The target is CowN from Rhodobium, a protein that sustains nitrogen fixation: MDRYVTFKGLDCDGDADRLIARLKELSGRGTGSRWEAYFTDKLAQNARMGQDHLFFVGAHVNTLRSFFEECDDADALELLDHLELNCC

The starting design is a 66-residue minibinder: MEVKVLRLRRPNGKVRIYAMVRDENYIDPFYDDYEFYLERPGVPEDDVEEAIEELKREVIEAYLNQ

The predicted pose of the binder on its target:
Amino acid sequence: MDRYVTFKGLDCDGDADRLIARLKELSGRGTGSRWEAYFTDKLAQNARMGQDHLFFVGAHVNTLRSFFEECDDADALELLDHLELNCC
Amino acid sequence: MEVKVLRLRRPNGKVRIYAMVRDENYIDPFYDDYEFYLERPGVPEDDVEEAIEELKREVIEAYLNQ
């Protein structure tokens, strides 16, 4: 399967939602890590400011890349690269 | 100090742009912490580059004058 979304066009908001869902899943497993505390705080701040997940991804690309690299999550890294290239 | 620009493409064919300030003297450089930003929602594609240049100047001025 060559995609996370089956549409022929871009679904940037859907892709961002999927990346953030994976972020929450993986960072929740690292109980007490600086990544968990950081992303929990930043996601709360993003929501408080009324910004969506696509903004979050664009604003935090380098930190997200570092996190998914530490997790060895190749699919998340590919999704992140797709979002950076096509949506931000 | 640097300014990061985001061009968030939406399904309606308009672009939401941001200009974000990062001042490494006051933040942890390990993270993508942007201290201050301004946005323009709904920018027509043909106007995006001009709007970005305006927004970059505005965000720097706003940041330095706070």

The site is mostly helical. Three binder strands lie over CowN's L54, F55, G58 and A59, a nonpolar patch bordered by Q51 and the acidic D13 and D52. A binder loop reaches toward the target's R34, W35, Y38, K42 and T63. Every structure and binding outcome here is a computational prediction, not a measurement.

## Variant 1: R7->Y

With R7->Y in place, the target is predicted to be engaged less well than by the starting design. R7, on the binder's first strand, only grazes target C87 and C88, yet the tyrosine variant has no reliable pose. Such light contacts don't explain the loss.

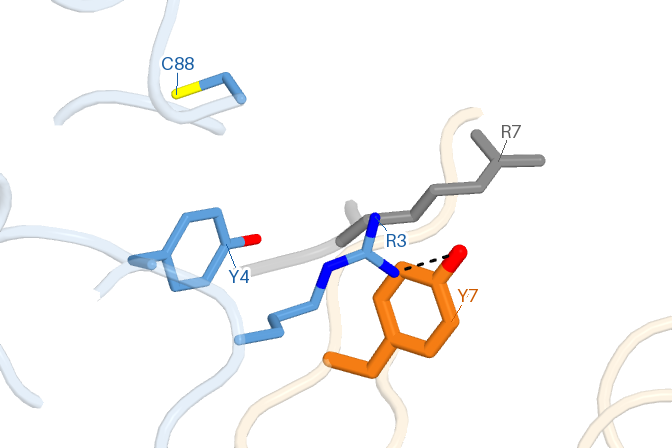
R7->Y near target R3, Y4 and C88, with the old side chain gray, the new one orange and target residues blue. Throughout, dashed lines are the polar contacts of just the one model drawn; only those that persist from model to model count as bonds in the text.

## Variant 2: L8->F and M20->I

Placing L8->F and M20->I in the starting design shifts predicted binding sharply for the worse. Binder L8 nestles against target L54, F55 and C88, while M20, on the second strand, meets target F55 and A59. No convincing pose survives. Both replacements are hydrophobic, which points to a problem of shape, though either could be responsible.

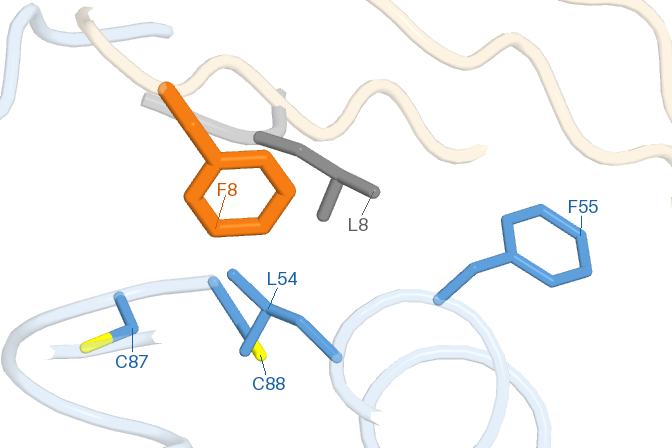
L8->F beside target L54, F55, C87 and C88.

## Variant 3: E39->F

With E39->F in place, predicted binding falls steeply. E39, on the binder's third strand, hydrogen-bonds to target Q51. A phenylalanine ring cannot make that bond, which may be part of why the variant finds no clear placement.

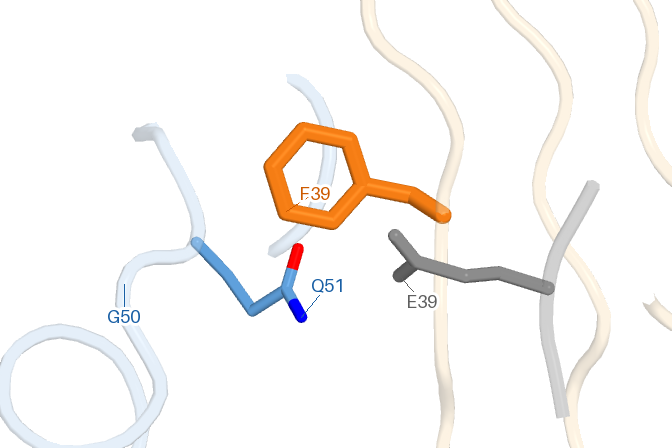
E39->F beside target G50 and Q51.

## Variant 4: L6->I and E39->S

With L6->I and E39->S applied, binding is expected to be greatly reduced. Binder L6 lies across target F55, G58 and A59, and after the edits the pose is uncertain. Isoleucine branches nearer the backbone and may fit this patch poorly, or serine may be too short to reach target Q51.

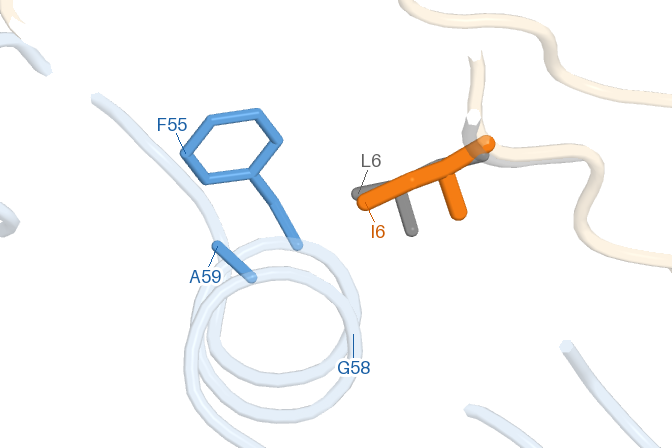
L6->I against target F55, G58 and A59.

## Variant 5: K4->E and Y34->N

The computed effect of K4->E and Y34->N on binding is strongly detrimental. Binder K4, on the first strand, donates a hydrogen bond to the backbone of target G58, while Y34, in the binder's loop, just brushes target A59. The variant has no dependable pose. Glutamate cannot donate that bond, a plausible cause, but the two edits are not separated.

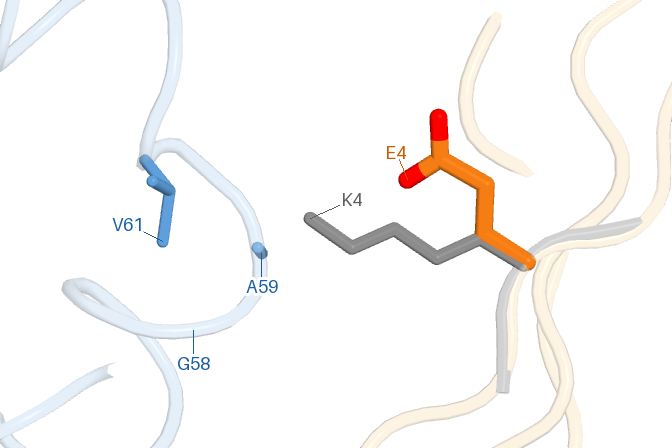
K4->E near target G58, A59 and V61, with the variant laid onto the earlier design's pose.

## Variant 6: E39->K

If E39->K is tested, it is predicted to come out far behind the starting design. The edit reverses the charge on a hydrogen-bond partner of target Q51, and no trustworthy pose remains. Together with the phenylalanine and serine variants, this suggests a preference for glutamate here.

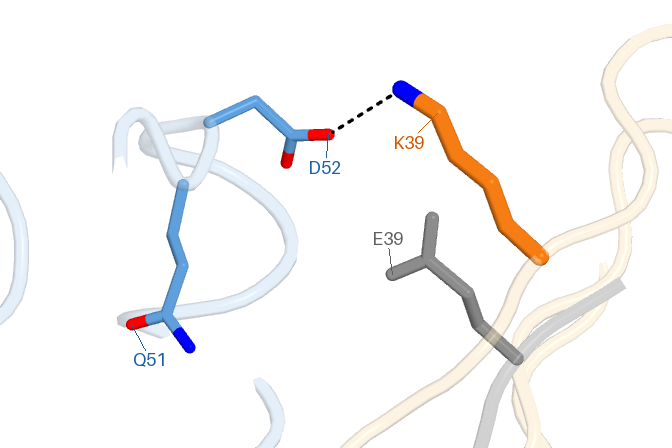
E39->K beside target Q51 and D52.

## Variant 7: L8->K

With L8->K in place, the target is modelled as less well engaged than by the starting design. The pose shifts, and the lysine leaves leucine's place at target L54, F55 and C88 to lean on target Y4 and pair with D13 and D52. Binder R10 loses its salt bridges to those same acids, so the edit seems to sacrifice hydrophobic packing for charge pairing the binder already has.

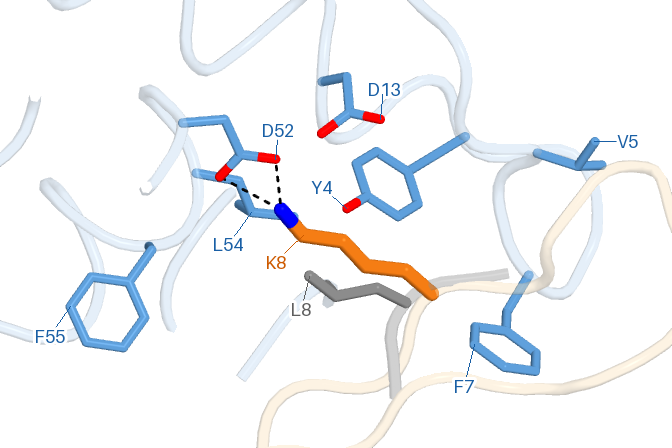
L8->K among target Y4, D13, D52, L54 and F55, with the old binder laid onto the new pose.

## Variant 8: F30->Y

F30->Y, placed in the starting design, shifts predicted binding unfavorably. In the binder's loop, F30 rests against target R34 and W35, whereas tyrosine only skims W35 and T63. The added hydroxyl may keep the ring from settling in the same spot.

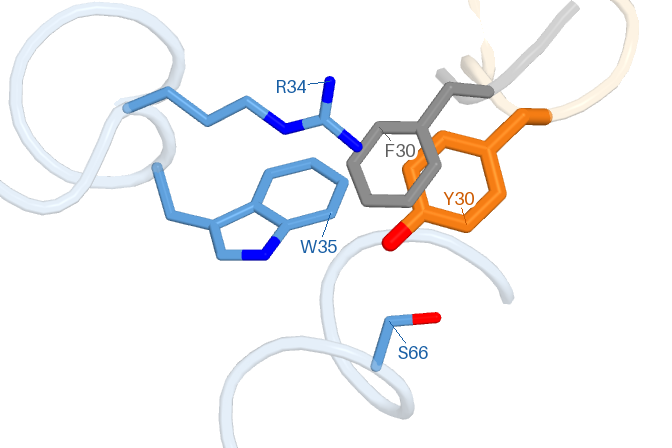
F30->Y near target R34, W35 and S66.

## Variant 9: M20->L and F30->E

With M20->L and F30->E in place, predicted binding rises. Binder E30 replaces the ring's packing against target R34 and W35 with a salt bridge to R34. Binder L20 still meets target F55 but no longer A59. Elsewhere, binder R9 and D32 gain contact with target F7 and A59 respectively, and binder Y37 loses F55.

The new charge pair is an appealing explanation, though neither edit is tried alone. Both are carried forward in the best design so far.

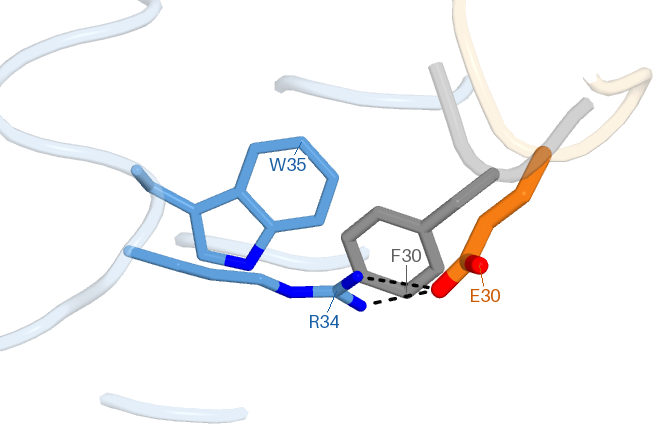
F30->E beside target R34 and W35.

## Variant 10: K4->R

With K4->R applied, binding is expected to be weaker than in the best design so far. Arginine keeps the charge, but its hydrogen bond goes to the backbone of target A59 instead of G58. Binder Y37 regains target F55, while binder R9, L20 and D32 all lose packing. The larger group may nudge the whole interface.

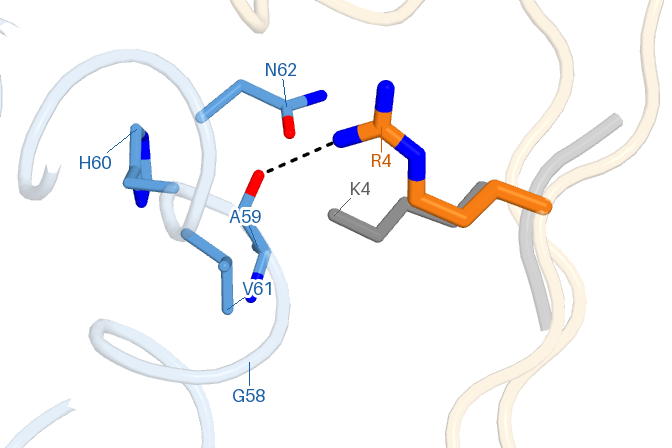
K4->R along target G58 through N62.

## Variant 11: R16->T

The predicted effect of R16->T on binding is favorable. Neither side chain at this second-strand position keeps a steady hold on the target, so direct contacts don't explain the gain. Binder Y37 picks up packing against target Q51 and F55 as binder L20 releases F55. Threonine suits strands and may help the sheet settle. It joins L20 and E30 in the best design so far.

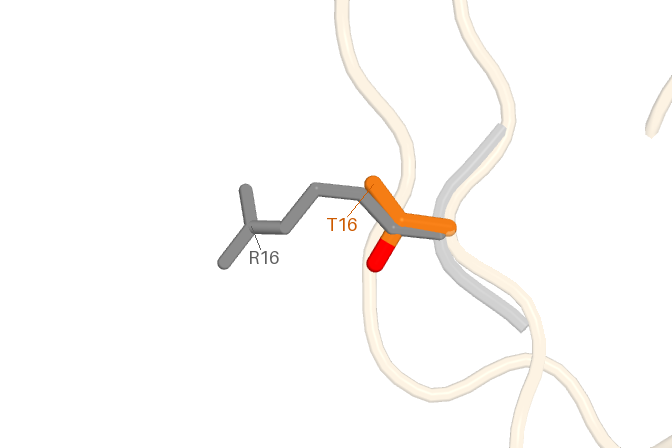
R16->T, with no target residue close enough to draw.

## Variant 12: L8->R and R10->N

Tested together, L8->R and R10->N are expected to finish far behind the best design so far. Binder R8 pairs with target D52 and still touches L54, but gives up F55 and C88. Binder N10 keeps neither of arginine's salt bridges, to target D13 and D52. Hydrogen bonds from binder R9 to target C87 and from binder Y18 to target Q51 also disappear, although binder L20 gains packing.

As with lysine, a charge at position 8 looks like a poor substitute for having leucine there and arginine at 10.

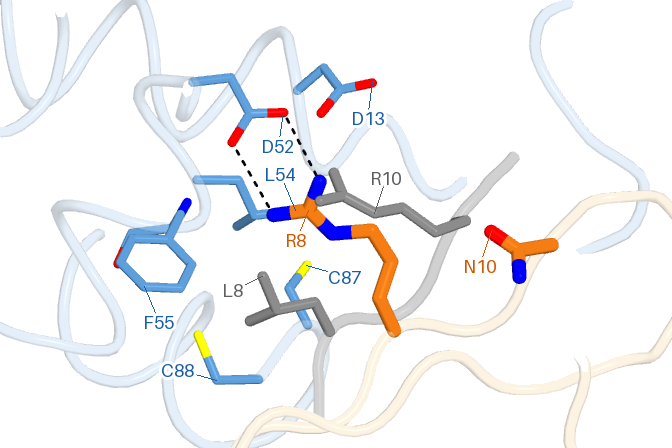
L8->R and R10->N among target D13, D52, L54, F55, C87 and C88.

## Variant 13: Y34->Q

With Y34->Q in place, the target is predicted to be held less well than by the best design so far. Either side chain only brushes target A59, so the effect is probably indirect. Binder Y18 loses its grip on target Q51 and binder L6 slips off A59, apparently outweighing new contacts from binder L20 and D33.

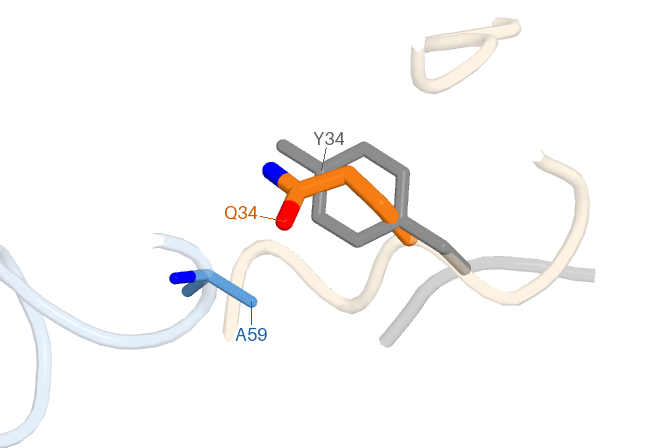
Y34->Q beside target A59.

## Variant 14: P11->V

Putting P11->V into the best design so far shifts computed binding far downward. Binder P11, just past the first strand, hardly meets target D13. Valine makes no lasting contact, and the binder takes a different pose. Proline's rigid ring may shape the turn that positions neighboring R10.

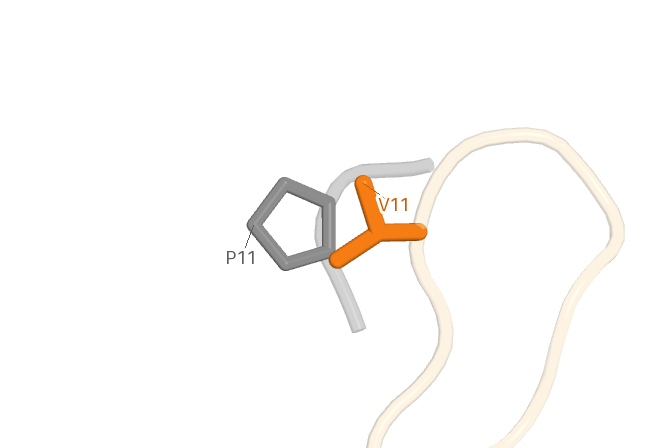
P11->V, with the old binder laid onto the new pose and no target residue near enough to draw.

## Variant 15: E30->D and D33->W

With E30->D and D33->W in place, modelled binding falls below the best design so far. The loop's salt bridges, binder E30 to target R34 and binder D33 to target K42, give way to glancing contacts, though binder Y31 and Y34 gain some packing. Aspartate may be too short at 30, and tryptophan has no charge to offer at 33. Either could account for the loss.

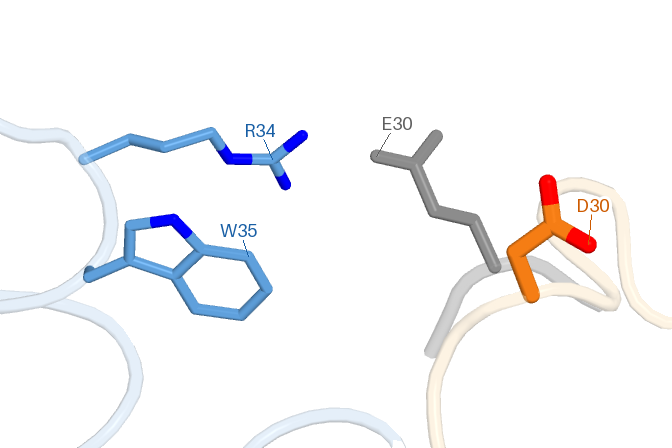
E30->D near target R34 and W35.

## Variant 16: K4->H and D33->S

With K4->H and D33->S applied to the best design so far, predicted binding is reduced. Histidine preserves the hydrogen bond to the backbone of target G58, but serine scarcely reaches target K42. Binder D32 and Y37 also lose some packing. The missing salt bridge is a reasonable suspect, although position 33 is never edited alone.

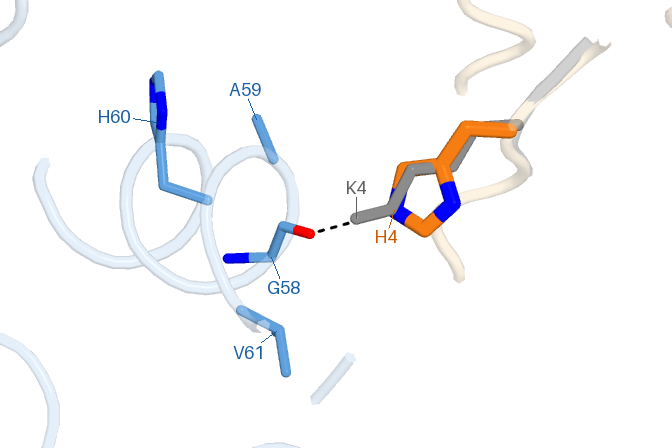
K4->H near target G58, A59, H60 and V61.

## What CowN wants from a binder

The best design overall carries M20->L, F30->E and R16->T, and is predicted to bind far better than the start: MEVKVLRLRRPNGKVTIYALVRDENYIDPEYDDYEFYLERPGVPEDDVEEAIEELKREVIEAYLNQ

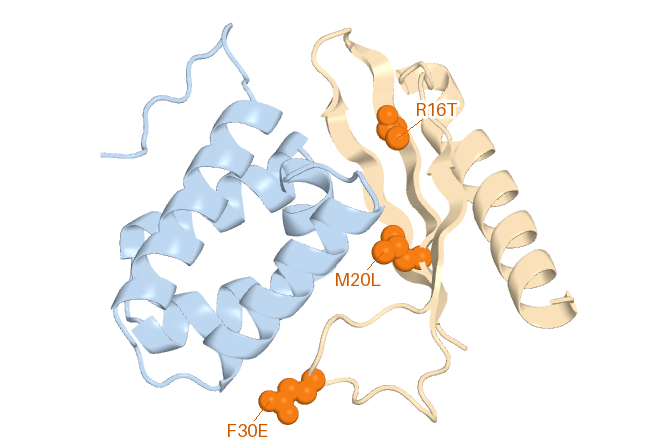
The final complex, with the target pale blue, the binder pale orange and the side chains that differ from the start as orange spheres.

In this confidently modelled interface, the predictions favor a hydrophobic center around target F55. Binder L6 and L8 cover it, joined by Y18 and Y37, whose side chains can both pack there and hydrogen-bond to target Q51. On the first strand, they favor lysine at 4 for the backbone of target G58 and arginine at 10 for target D13 and D52, with binder R9 pairing backbone to backbone with target C87.

In the loop, they favor acids facing the target's bases: glutamate at 30 for R34 and aspartate at 33 for K42. Between these, binder Y31 lies against target W35 and Y38, and binder D32 hydrogen-bonds to target T63.

The predictions argue against a positive charge at binder position 8, against breaking the salt bridges, and against assuming that peripheral residues are free to change. Binder R7, P11, T16, Y34 and E39 make little or no contact in the final complex, yet each is favored over the alternatives tried.